Fitting a nanobody to an RHS repeat protein

How does a binder grip a surface where tyrosine rings lie beside alanines and glycines that offer little or no side chain? It has to cover flat, partly nonpolar patches while leaving the exposed backbone with hydrogen-bond partners. That is the problem at this site on an RHS repeat domain-containing protein from Ruminococcus sp.

The target sequence: MHETRGEKVFDYCYDTNGQLYAVSYKANSSTDAVTYYFAHNWRGDITSIYDAGGNVVAKYEYDDWGNVLTVTDANNKSITDKNHIANLNPFRYRSY

The starting nanobody: QVQLQESGGGLVQPGGSLRLSCAASGFTFSIYIMRWYRQAPGEEREFVAFILIRSGVPNYADSVKGRFTISRDNGKNTLYLQMNSLKPEDTAVYFCVADLETSEDSWGQGTQVTVSS

Computed backbone of the complex, before any changes:
Amino acid sequence: MHETRGEKVFDYCYDTNGQLYAVSYKANSSTDAVTYYFAHNWRGDITSIYDAGGNVVAKYEYDDWGNVLTVTDANNKSITDKNHIANLNPFRYRSY
Amino acid sequence: QVQLQESGGGLVQPGGSLRLSCAASGFTFSIYIMRWYRQAPGEEREFVAFILIRSGVPNYADSVKGRFTISRDNGKNTLYLQMNSLKPEDTAVYFCVADLETSEDSWGQGTQVTVSS
């Protein structure tokens, strides 16, 4: 699935079961794509984002109603940058 | 708690192959990604590969891409690393790692791979 938001370009990748597993992200059409991978728990929630080098980019925690409680980096520091991939991700809540 | 046990390491000639296994036990429902890391003497740990548990989608470090294949056994909590076209620079202790839902990752004890003529 392809999405644009202003200059930003998102190409979402889904497995054969329809689960989101990656996004190819460009800050604009002239930049190289960066691939991020989405990990899911057994319930299907997105728990974390990894880069192509296996580094933790972000971690999500959810409340009992499926709202995001925290968005933190590998060092458990809050990610407040609105342009960070973890905050650009529209799928950052409990879903099926 | 999750326990990880690697196996399959050994001595192999350059150009040879090995298949590593990692058996996971305990609260394996909490695992959402499994990874292989390696560490040569005097070096920092180096990322090798990961696999997303739910999707089965793998990813590799550039240094092993095309030579190594990560996979897992459906119905058993076993992670594999098929290593082909081995080179002396692949010599290291290989660690299986599982990222858990709540906090700290879980690490195996490691298995030695030695590539030497």

All structures and binding effects here are model predictions, so experiments might show otherwise. Residues are numbered sequentially along each chain, not by an antibody scheme. Each variant is made from the best design so far, called the parent.

1. The nanobody's L100, in CDR3, has no lasting contact with the target. What is your best estimate: does L100G strengthen, weaken or preserve binding? It strengthens it, by this prediction. The glycine makes no steady contact either, but binder R35 now packs against target G54, and binder F50 against target A52 and G53. The losses include a salt bridge from binder E101 to target R43. The benefit is probably indirect, perhaps from a more flexible CDR3. L100G is carried forward.

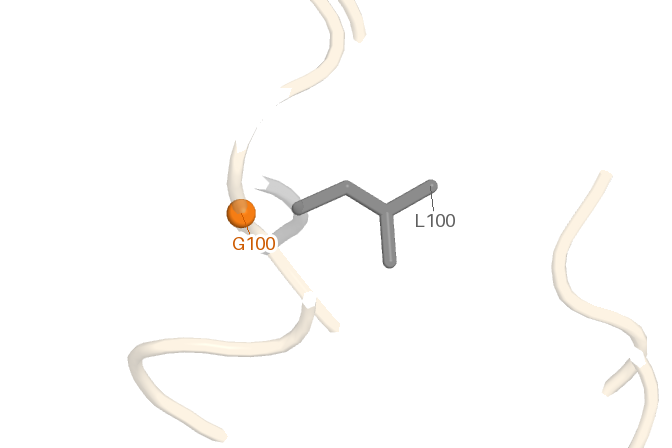
L100G, with the old side chain in gray and the new in orange; target residues, blue in other close-ups, are too distant to be drawn. Only one of the repeated predictions is pictured each time, with dashes for its possible hydrogen bonds; the text follows the consensus of the predictions, so the two can differ.

2. In CDR1, I33 rests against target Y50. Is I33A likely to make the binder stickier? No, it is predicted to be less sticky. Alanine still touches that tyrosine, and binder F50 now reaches it too, while losing target A52. A methyl group presumably covers the ring less fully than isoleucine does.

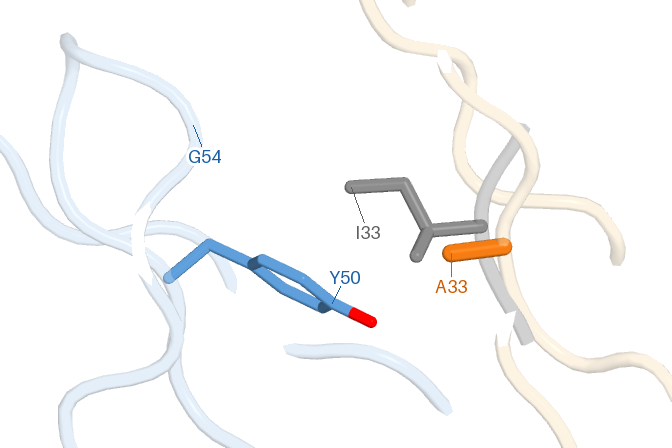
I33A beside target Y50 and G54.

3. R54, in CDR2, lies against target H40 and W42 and hydrogen-bonds to the backbone of target N41. Does R54G make a better or a worse binder? A far worse one, according to the model, which cannot place it on the target with confidence. There are no reliable new contacts to read, but losing the arginine's long packing surface and loosening the loop could both contribute.

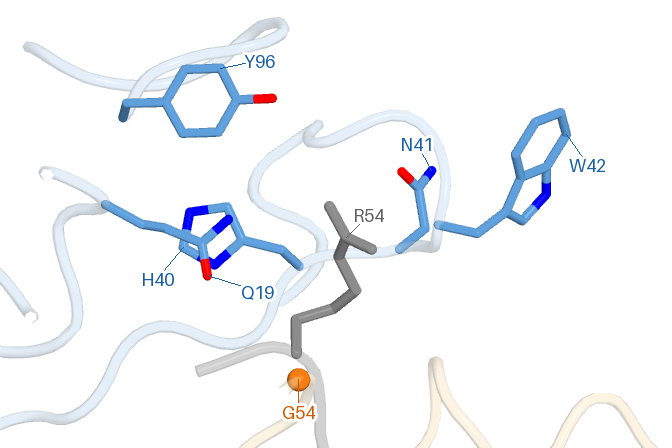
R54G laid onto the parent's pose, with target Q19, H40, N41 and W42.

4. The binder's V57 leans on target Y21. Can you tell whether V57L compromises binding? Yes, predicted binding is compromised. Leucine keeps the contact with Y21, and a hydrogen bond appears between the binder's framework Y37 and target N55. These contacts do not explain the loss, though valine's branching next to the backbone may suit this stretch of CDR2 better.

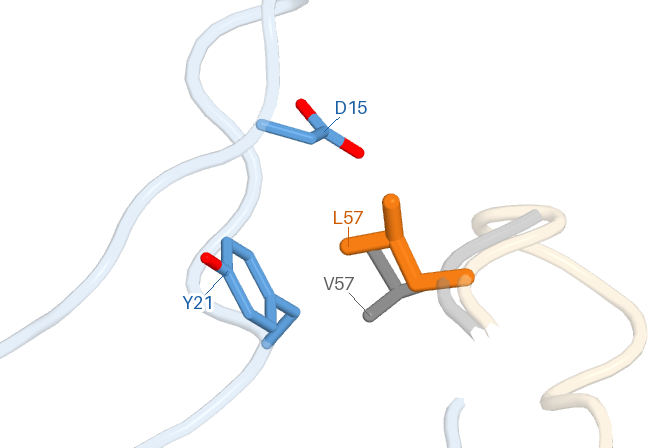
V57L near target D15 and Y21.

5. The binder's F50 spans target Y37 and the loop formed by A52, G53 and G54. Would you label F50H a gain, a loss or neutral? A large predicted loss. Histidine holds on to the tyrosine but gives up the loop, and binder R35 stops packing against target G54. A smaller, more polar ring seems a poor cover for this flat patch.

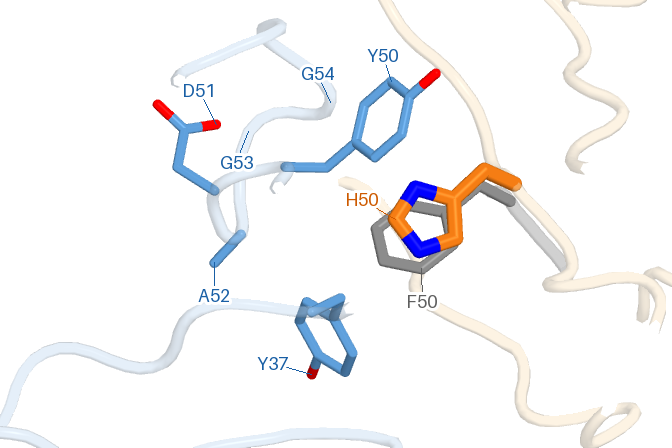
F50H with target Y37, Y50 and the loop from D51 to G54.

6. N59 of the binder packs against target Y37 and hydrogen-bonds both to it and to the backbone of target A52. Does N59F leave binding intact? No, it severely impairs modelled binding, and no dependable arrangement of the complex emerges. Phenylalanine cannot replace the amide's hydrogen bonds, and its bulk may also crowd the site.

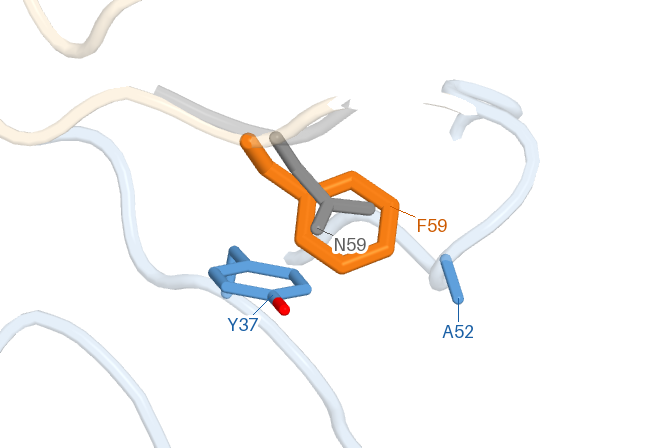
N59F beside target Y37 and A52.

7. F29 belongs to CDR1 but makes no steady contact with the target. Would you estimate that F29H strengthens, weakens or preserves binding? It preserves it, by this estimate. Histidine also stays out of the interface, and the other contacts are unchanged, which probably explains the tolerance. With no clear gain, the parent keeps F29.

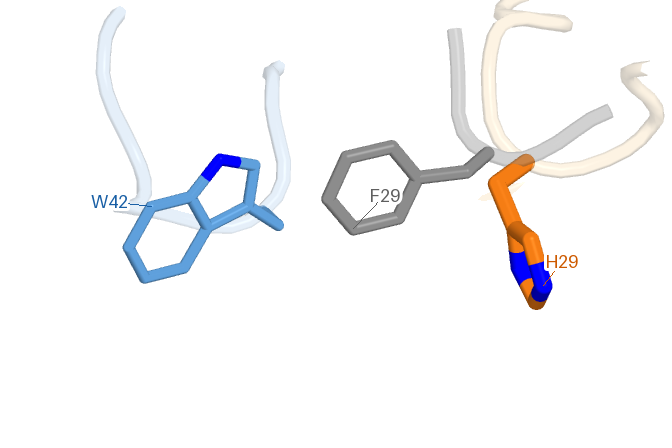
F29H with target W42.

8. In the parent, L52 of CDR2 touches target Y37. Is L52F likely to make the nanobody stickier? No, the expectation is a less sticky one. The ring reaches target F38, A39 and Y50 as well as Y37, but binder N59 loses its hydrogen bond to target Y37, and binder R54 comes away from target H40. The larger side chain appears to win its contacts at its neighbours' expense.

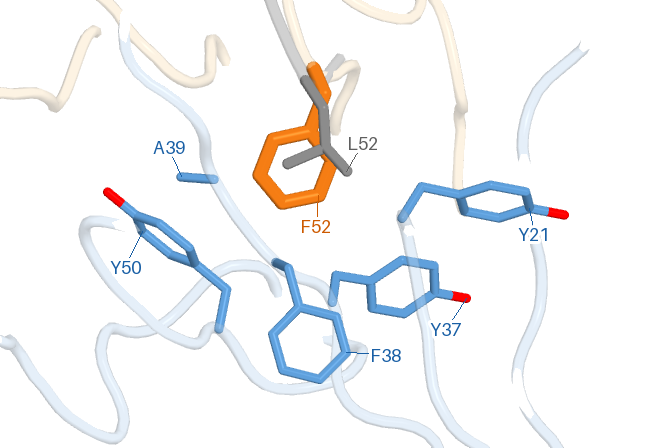
L52F among target Y21, Y37, F38, A39 and Y50.

9. F29Y adds a hydroxyl to the binder's F29, still outside the interface. Is the result a better or a worse binder? Neither; its computed binding stays comparable. Tyrosine finds no steady partner on the target. Elsewhere, binder S55 settles against target D15, and binder R54 loses its hydrogen bond to the backbone of target N41, with little apparent net effect. The parent is unchanged.

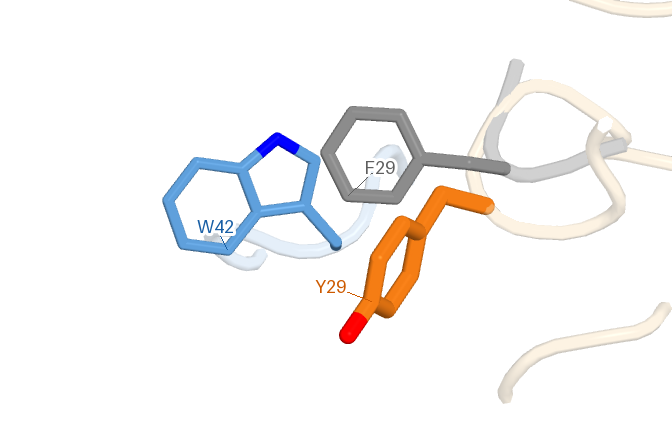
F29Y with target W42.

10. F29S removes the ring from that same noncontacting binder position. Does it compromise binding? No, predicted binding is intact, although the mutation is not kept. Serine makes no lasting target contact, and binder R54 again loses its bond to the N41 backbone. This suggests that neither the ring nor that particular hydrogen bond is essential.

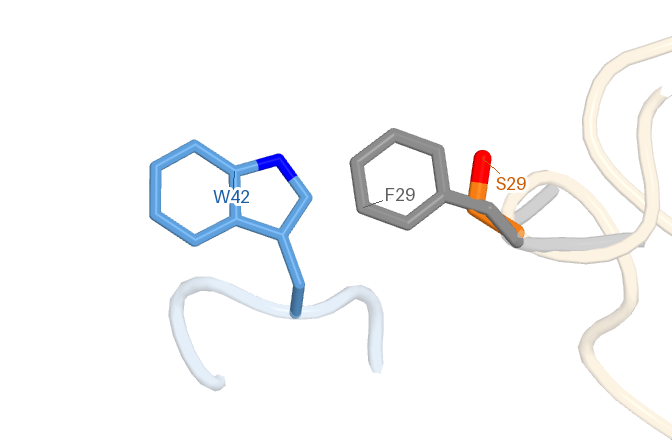
F29S with target W42.

11. F50P puts proline in place of the binder ring that covers target Y37 and A52 through G54. Is that a gain, a loss or neutral? A heavy loss in the model, which leaves the binding geometry uncertain. Proline lacks the ring's reach and has no backbone NH, so it may both uncover the patch and distort the nanobody's strand.

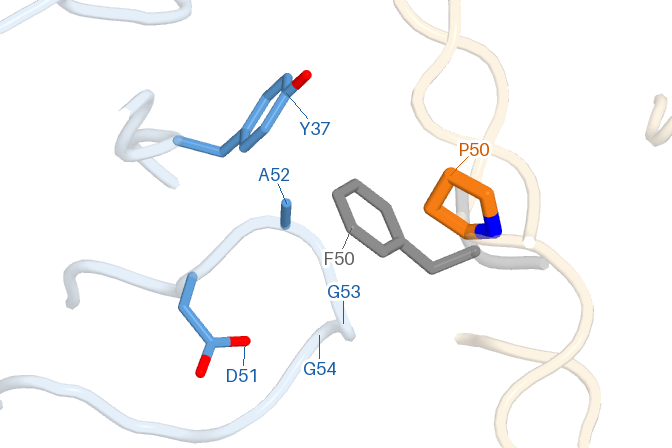
F50P laid onto the parent's pose, with target Y37 and D51 through G54.

12. S55, in CDR2, only grazes target D15, Q19 and Y21. Does S55P leave binding intact? No, it is predicted to impair binding badly, and the variant cannot be docked reliably. Such light contacts hardly account for so large an effect. More plausibly, proline's constrained backbone disturbs the loop that positions binder L52 and R54.

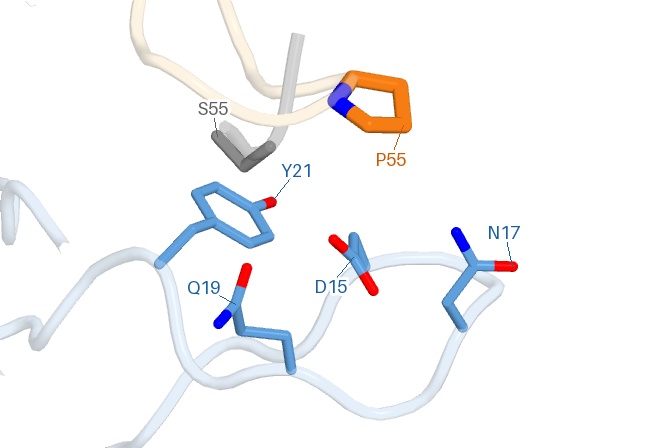
S55P near target D15, N17, Q19 and Y21.

13. The parent's Y32, in CDR1, sits against target A39, N41 and T47. What is your estimate for Y32Q: stronger, weaker or preserved binding? Preserved, by this calculation. Glutamine contacts target H40, N41 and T47 and hydrogen-bonds to T47, while binder E101 gains a hydrogen bond to N41. However, binder R35 and F50 lose packing on the target's A52 to G54 loop. The gains and losses may cancel, and the mutation is not adopted.

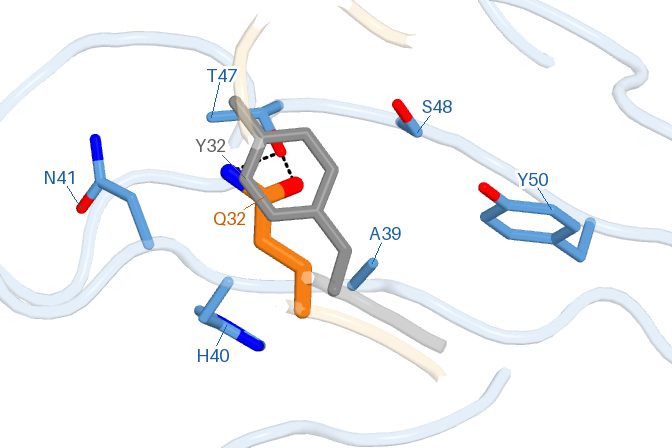
Y32Q among target A39, H40, N41 and T47.

14. F50I offers an aliphatic side chain where the binder's phenylalanine meets target Y37 and the glycine-rich loop. Is it likely to make the binder stickier? No, it is expected to be far less sticky, and the model settles on no trustworthy complex. Together with the histidine and proline variants, this suggests that the position needs a broad, flat shape as well as nonpolar character.

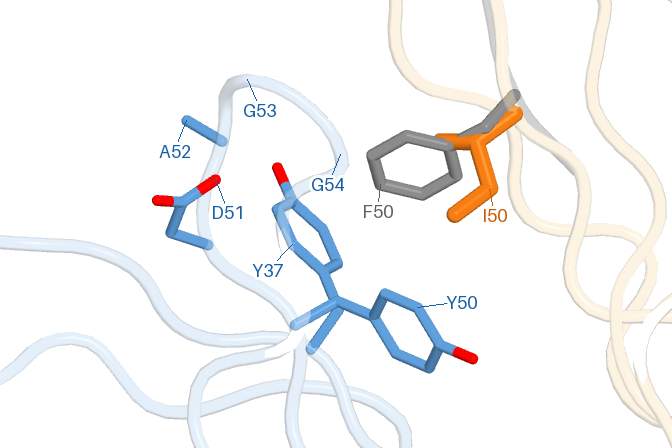
F50I with target Y37, Y50 and the loop from D51 to G54.

15. Y32I also trades a ring for an aliphatic side chain, here where the binder touches target A39, N41 and T47. Would you judge this a better or a worse binder? A far better one, as modelled. Isoleucine packs against target A39 and H40. Binder L52 gains target F38, binder E101 gains target N41, and binder F50 loses target G53. Binder R54 picks up target Q19 while giving up its packing on W42 and its bond to the N41 backbone. Since glutamine brings no gain, removing the ring seems insufficient; a compact nonpolar side chain probably fits this target strand more closely. Y32I joins L100G in the parent.

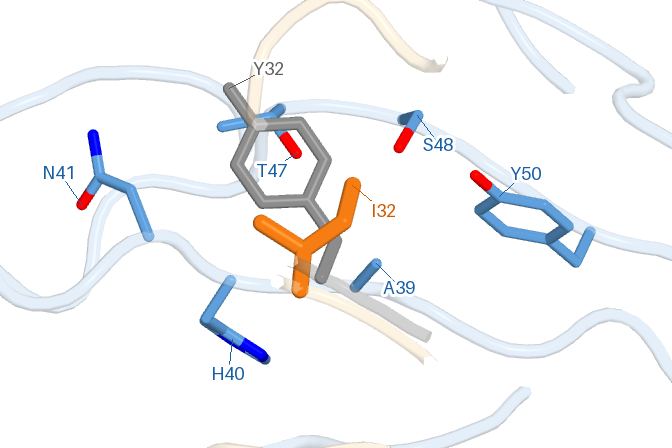
Y32I among target A39, H40, N41 and T47.

16. In this new parent, L52 lies along target Y37, F38 and A39. Does L52I, which only moves a branch point, compromise binding? Yes, computed binding suffers. Isoleucine contacts target A39 and Y50, the nanobody shifts on the target, and binder I32 loses its hold on target A39 and H40. As with phenylalanine, a change of shape here seems to unsettle neighbouring contacts, and the leucine stays.

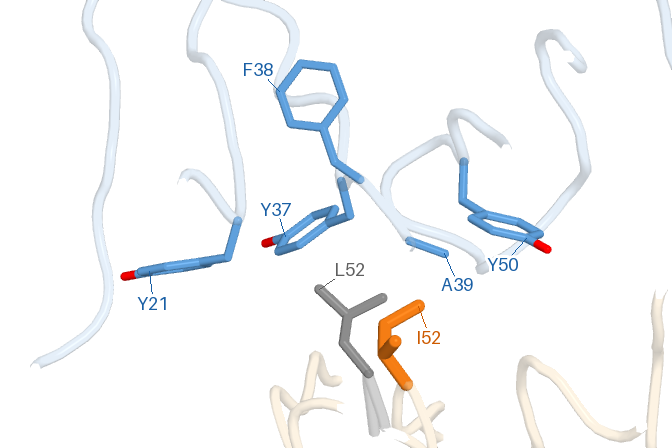
L52I among target Y21, Y37, F38, A39 and Y50.

The best design overall carries Y32I and L100G. It is predicted to bind far better than the starting nanobody, and its interface is modelled with confidence.

Its sequence: QVQLQESGGGLVQPGGSLRLSCAASGFTFSIIIMRWYRQAPGEEREFVAFILIRSGVPNYADSVKGRFTISRDNGKNTLYLQMNSLKPEDTAVYFCVADGETSEDSWGQGTQVTVSS

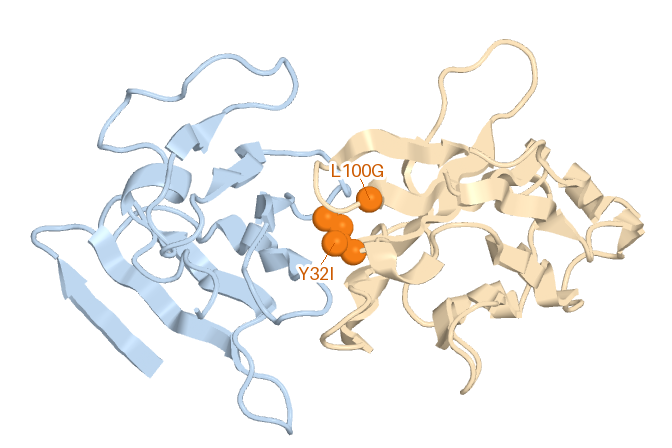
The final complex, with the target in pale blue, the binder in pale orange and the Y32I and L100G positions as orange spheres.

So what does this target want from a binder? The predictions favor closely fitted nonpolar side chains: phenylalanine at binder position 50 over target Y37 and the A52 to G54 loop, leucine at 52 along target Y37 to A39, isoleucine at 32 against target A39 and H40, isoleucine at 33 on target Y50, and valine at 57 on target Y21.

Around these they favor polar groups that can reach the target's backbone. Binder N59 bonds to target Y37 and the A52 backbone, while binder R54 lies against target Q19, H40 and G44 and bonds to the W42 backbone. In the final model, binder R35 also bonds to the backbone of target G54, binder D99 to target Y50, and binder S103 to target S48 and Y50, though no variant tests these residues. Away from direct contact, glycine is preferred to leucine at binder position 100, and position 29 tolerates every replacement tried.

The predictions argue against proline at binder position 50 or 55, histidine or isoleucine at 50, trimming I33 or R54, enlarging V57, reshaping L52, and replacing the N59 amide with a nonpolar ring. They tend to favor a side chain that fits alongside its neighbours over one that simply touches more of the target.